Engineer: The target is a heavy-metal-associated domain-containing protein from Pseudomonadota: MKTPQANIVVDVRQALSPQTGVELVNELVRELGVSRAWISPRTSRLVLVDFDPRQTDTQHILHTVTARGFDACLVGM

The starting nanobody, numbered sequentially like the target, is: QVQLQESGGGLVQAGGSLRLSCKASGIIVSNHLNTWYRQAPGKERELVALILIDGFTATVDSVKGRFTISRDNVQNTVYLEMNNLKPEDTAVYYCNAFDQRIRRDYWGQGTQVTVSS

Analyst: Nothing here is measured in a lab; structures and effects alike are computed predictions.

Engineer: How do the binder substitutions Ala58 to Val and Phe98 to Tyr change affinity?

Analyst: They probably raise it. In CDR2, Ala58 has no stable contact, whereas the larger valine reaches target Val22 on a helix. In CDR3, either ring at 98 lies against target Arg30. The added hydrophobic contact may explain the gain, though neither substitution is tested alone, and binder Arg103 loses its salt bridge to target Glu31. This variant becomes the reference.

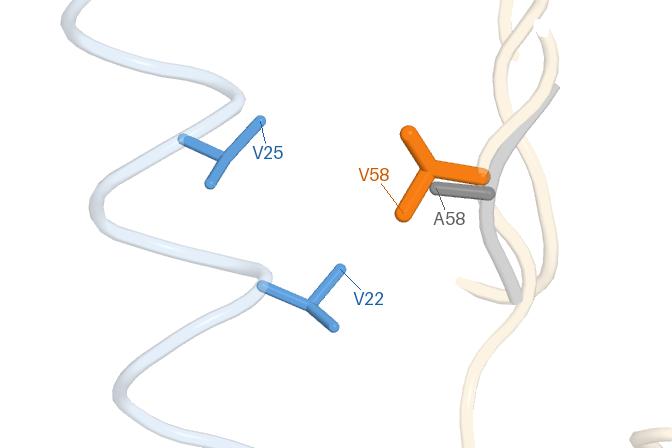
Ala58 to Val near target Val22 and Val25, with the old side chain gray, the new one orange and target residues blue. These views use one predicted model apiece and draw its polar contacts as dashes; only those that persist from model to model count as bonds in the text.

Engineer: Give a verdict on Leu52 to Phe with Gln100 to Trp: tighter, looser or the same?

Analyst: Much looser, by prediction. In the reference, CDR2's Leu52 rests against target Val29 and Arg36, and CDR3's Gln100 hydrogen-bonds to the target backbone at Val29, Glu31 and Val34. The variant cannot be placed reliably, so crowding by the rings is only a guess.

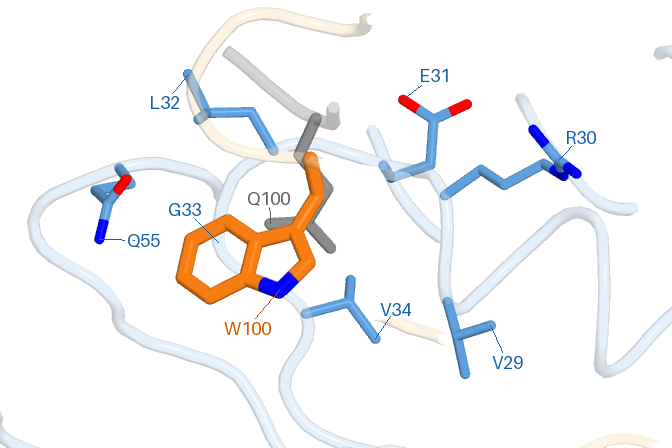
Gln100 to Trp beside the target stretch from Val29 to Val34.

Engineer: Do Phe56 to Trp and Gln100 to Arg impair binding?

Analyst: No, predicted binding improves. The larger ring at CDR2 position 56 extends its contact from target Arg36 to Ala37 and Trp38. Binder Arg100 keeps glutamine's backbone hydrogen bonds, as suits a long hydrogen-bond donor, and lies against target Arg30 and Leu32 rather than Glu31 and Leu32. Either substitution could be responsible, and both enter the reference.

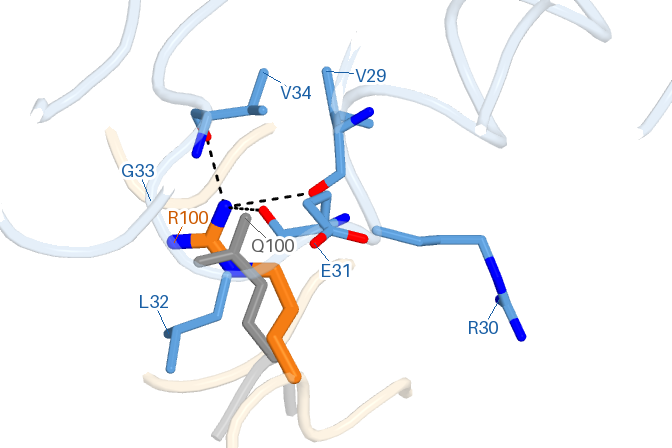
Gln100 to Arg with target Val29, Arg30, Glu31, Leu32 and Val34.

Engineer: What do Leu33 to Val and Leu50 to Ser do to affinity?

Analyst: They probably leave it about unchanged, so the reference stays. In CDR1, Leu33 sits against target Val29 and Arg30, which valine only grazes. In CDR2, Ser50 replaces leucine's packing against target Asn26 with a hydrogen bond, while binder Tyr37 loses its own bond to that residue. The gains and losses may cancel.

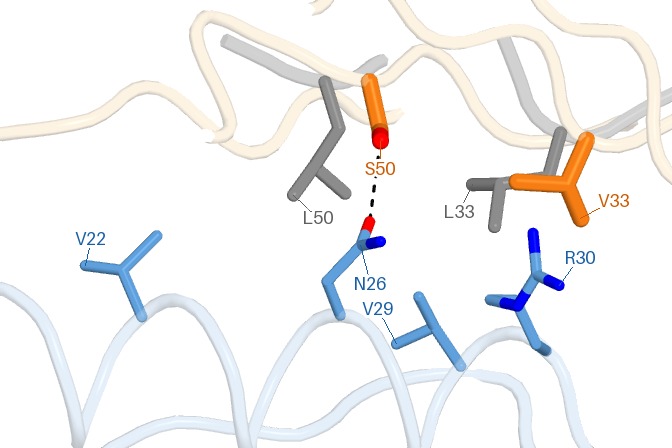
Leu33 to Val and Leu50 to Ser near target Asn26, Val29 and Arg30.

Engineer: Is binding tighter, looser or the same with Leu50 to Ser and Ile102 to Leu?

Analyst: Looser, as modelled. Binder Ser50 again takes over from Tyr37 in bonding to target Asn26, and binder Val58 shifts from target Val22 to Val25. CDR3 position 102 has no lasting contact before or after, so the contacts do not clearly explain why this pair fares worse.

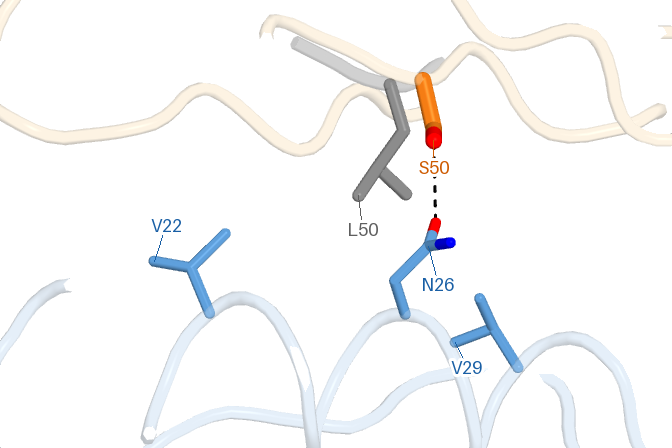
Leu50 to Ser with target Val22, Asn26 and Val29.

Engineer: Does Leu50 to Ser with Ile53 to Pro impair binding?

Analyst: No, predicted binding is left about intact. The same exchange of hydrogen bonds occurs at target Asn26, and neither residue at CDR2 position 53 steadily touches the target. Serine's bond again seems to be a replacement with no net benefit. The reference is unchanged.

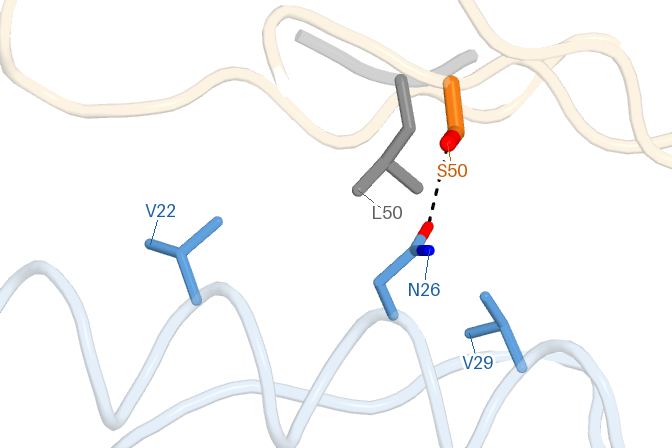
Leu50 to Ser beside target Asn26, with Val22 and Val29.

Engineer: How do Val58 to Leu and Tyr98 to Gln change affinity?

Analyst: They probably lower it greatly. Binder Val58 normally meets target Val22, and binder Tyr98 lies against target Arg30. Leucine may fit poorly, or glutamine may lack the flat surface that suits arginine, but there is no dependable binding geometry to settle this.

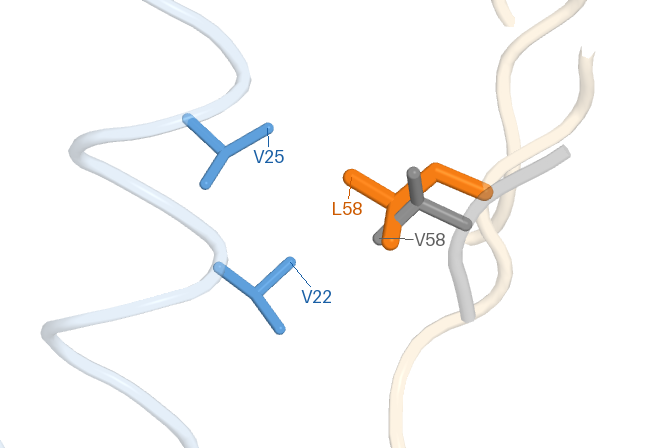
Val58 to Leu near target Val22 and Val25.

Engineer: What is the verdict on Leu33 to Asn with Leu50 to Asp?

Analyst: Far looser, the prediction says. Binder Asn33 trades packing against target Val29 and Arg30 for a hydrogen bond to the Val29 backbone. Binder Asp50 only brushes target Asn26, where leucine sat, and Val29. Polar groups are costly to pull out of water, and these contacts may not repay that cost.

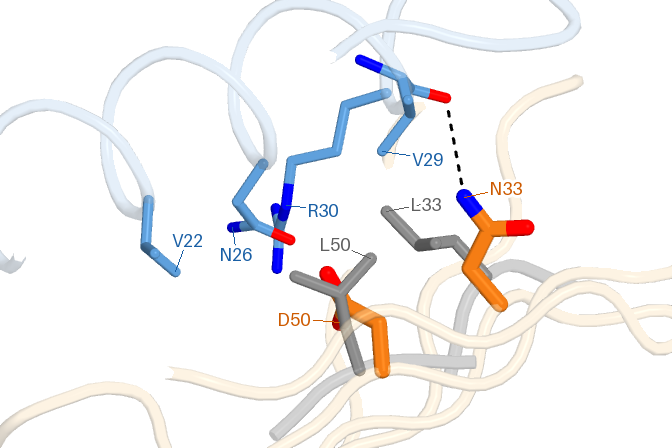
Leu33 to Asn and Leu50 to Asp with target Asn26, Val29 and Arg30.

Engineer: Do Asp54 to Gln and Val58 to Pro impair binding?

Analyst: Yes, binding is predicted to suffer. In CDR2, Asp54 forms a salt bridge with target Arg36, while neutral glutamine bonds instead to the backbone of target Ser35. Binder Pro58 gives up target Val22 and scarcely reaches Val25. Losing either the charge pair or the packing could account for it.

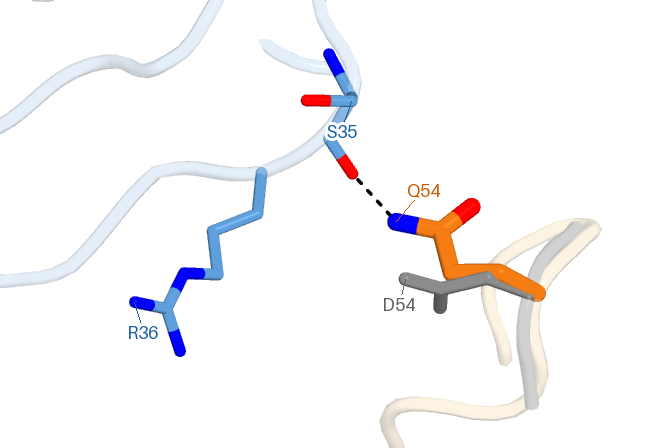
Asp54 to Gln beside target Ser35 and Arg36.

Engineer: How does affinity respond to Val58 to Ile and Asp105 to Glu?

Analyst: It probably stays about level. Isoleucine keeps the contact with target Val22, and glutamate at CDR3 position 105 keeps the salt bridge to target Arg30. Preserving the chemistry seems to make the extra length tolerable, but neither substitution is carried forward.

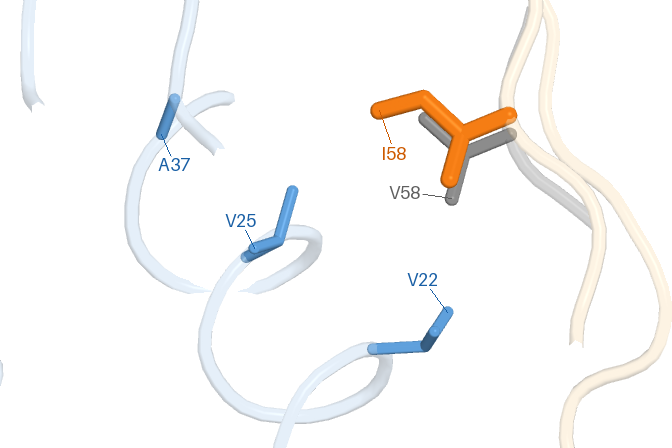
Val58 to Ile with target Val22, Val25 and Ala37.

Engineer: Tighter, looser or the same for Leu52 to Phe with Tyr98 to Ile?

Analyst: Much looser in the prediction, with no trustworthy placement of the binder. The pair replaces the leucine against target Val29 and Arg36 and removes the ring against target Arg30. Both variants with Phe52 fare very badly, hinting at limited room, although each carries another substitution.

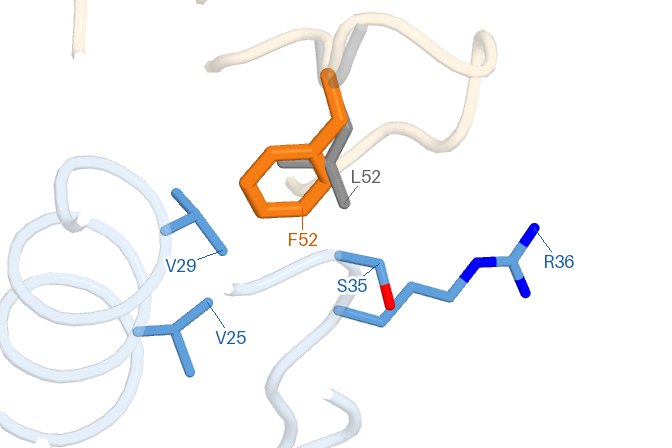
Leu52 to Phe, overlaid on the reference pose, near target Val25, Val29, Ser35 and Arg36.

Engineer: Is binding impaired by Trp56 to Asp and Asn96 to Glu?

Analyst: Yes, it is expected to weaken. Binder Asp56 loses tryptophan's contacts with target Arg36, Ala37 and Trp38. In CDR3, Glu96 forms a salt bridge with target Arg30, which asparagine hardly reached, but the bridges from binder Asp54 and Asp105 disappear. The added acids may compete with those already there.

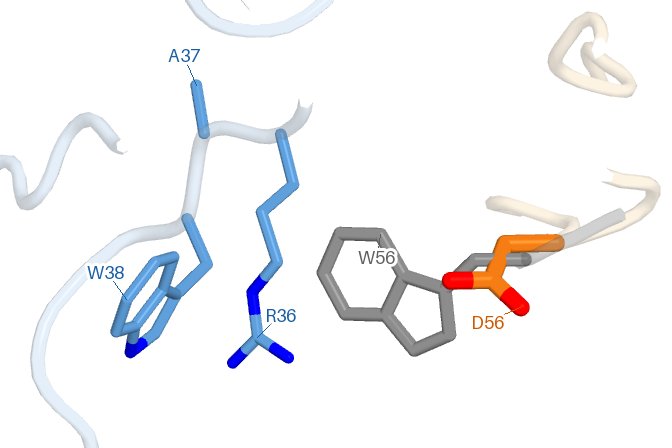
Trp56 to Asp beside target Arg36, Ala37 and Trp38.

Engineer: How do Leu50 to Ala and Leu52 to His change affinity?

Analyst: They probably lower it sharply. Binder Ala50 retains little of leucine's contact with target Asn26. Binder His52 still meets target Val29 but exchanges Arg36 for Ser35, and binder Asp54 loses its salt bridge. A polar ring at 52 may unsettle this part of CDR2, though the smaller residue at 50 could also contribute.

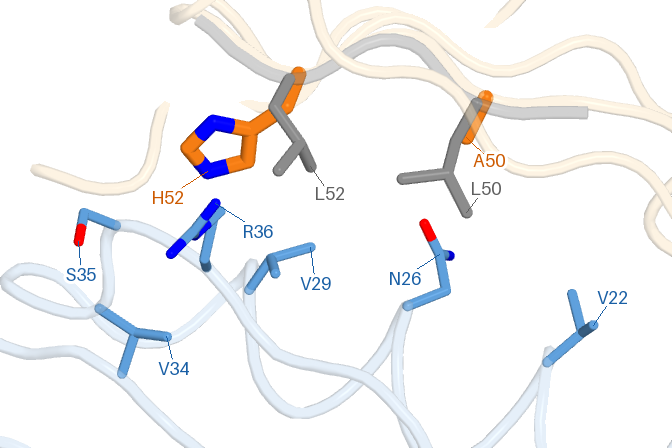
Leu52 to His and Leu50 to Ala with target Asn26, Val29, Ser35 and Arg36.

Engineer: Give a verdict on Leu33 to Gln with Asp54 to Gly.

Analyst: Far looser, as computed. Binder Gln33 leaves target Val29 and Arg30 to hydrogen-bond with Asn26, while binder Gly54 has no side chain to pair with target Arg36. The new bond apparently cannot make up for the lost packing and salt bridge.

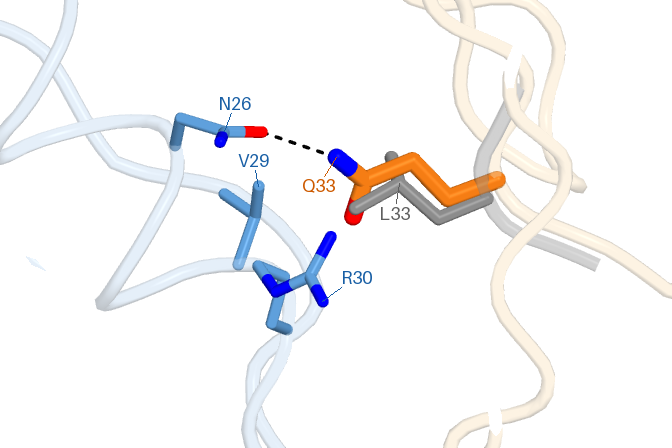
Leu33 to Gln near target Asn26, Val29 and Arg30.

Engineer: Do Asp54 to Tyr and Tyr98 to His impair binding?

Analyst: Yes, predicted binding is severely impaired. Binder Tyr54 forfeits the salt bridge to target Arg36 and only skims Ser35. Binder His98 stays against target Arg30 and adds hydrogen bonds to it. That casts more suspicion on position 54, without clearing histidine.

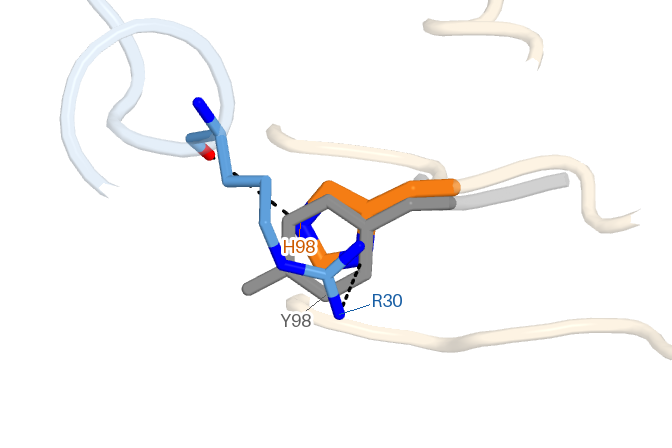
Tyr98 to His beside target Arg30.

Engineer: What happens to affinity with Leu33 to Glu and Leu50 to Ile?

Analyst: It probably falls a long way. The reference leucines cover target Val29, Arg30 and Asn26, but the variant's position is too uncertain to assign contacts. A charge beside hydrophobic Val29 is a plausible cause, consistent with the other polar residues tried at binder position 33. Isoleucine's different branching may matter too.

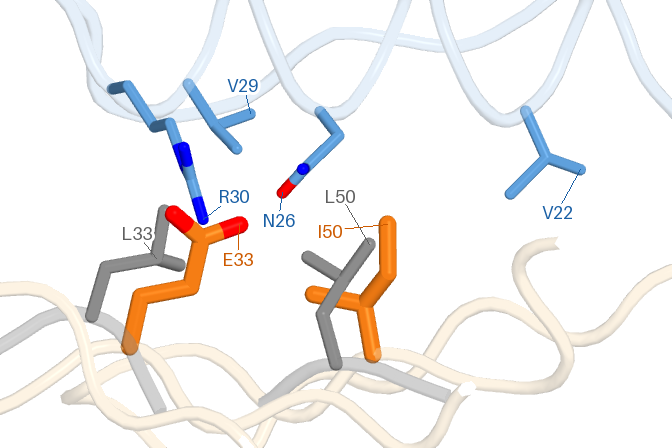
Leu33 to Glu and Leu50 to Ile with target Asn26, Val29 and Arg30.

Engineer: Tighter, looser or the same for Leu33 to Val with Ile53 to Pro?

Analyst: Tighter, by prediction, and this becomes the reference. Binder Val33 keeps target Val29 but releases Arg30, and position 53 still makes no stable contact. Framework Leu47 gains target Val22, while contacts from binder Leu52, Trp56 and Arg100 thin out, so the contacts do not readily explain the gain. Proline might stiffen CDR2. Each substitution gave no gain alongside Ser50, which may have masked a benefit.

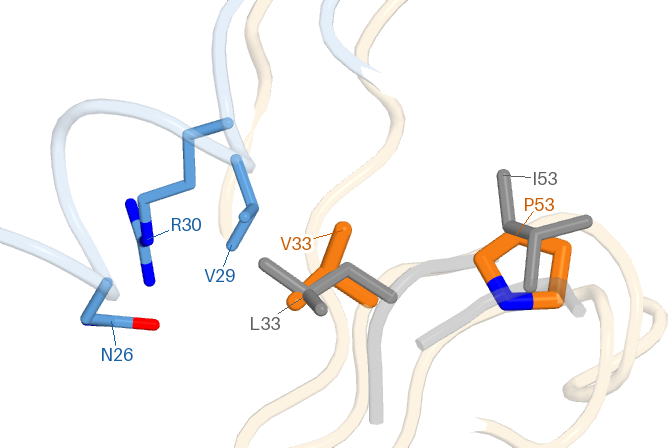
Leu33 to Val and Ile53 to Pro with target Asn26, Val29 and Arg30.

Engineer: Which design is best overall?

Analyst: The one carrying Val33, Pro53, Trp56, Val58, Tyr98 and Arg100. It is predicted to be far better than the start, with moderate confidence in its interface: QVQLQESGGGLVQAGGSLRLSCKASGIIVSNHVNTWYRQAPGKERELVALILPDGWTVTVDSVKGRFTISRDNVQNTVYLEMNNLKPEDTAVYYCNAYDRRIRRDYWGQGTQVTVSS

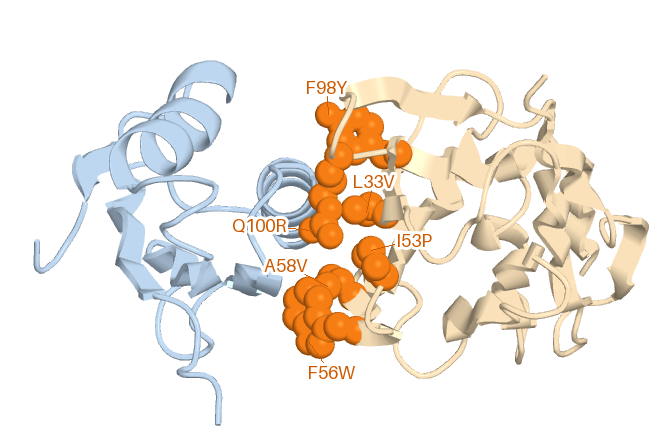
The whole final complex, with the target pale blue, the binder pale orange and side chains that differ from the start as orange spheres.

Engineer: What does this target want from a binder?

Analyst: The predictions favor aliphatic side chains along the target helix: binder Val or Ile at 58 against target Val22, Leu50 against target Asn26, and Leu52 with Val or Leu at 33 against target Val29. The nanobody framework contributes too, with Tyr37 bonding to target Asn26 and Leu47 and Val60 covering target Val22.

They also favor an acid and an aromatic ring at each interface arginine: binder Asp54 and Trp56 for target Arg36, and binder Tyr98 with Asp or Glu at 105 for target Arg30. At binder position 100, a long donor such as arginine suits the target backbone at Val29 and Val34.

Because the substitutions come in pairs, individual blame is uncertain. Still, the predictions argue against polar residues at binder position 33, rings at 52, losing the acid at 54, and removing the aromatic at 56 or 98, even where the variant gains a hydrogen bond or salt bridge in return.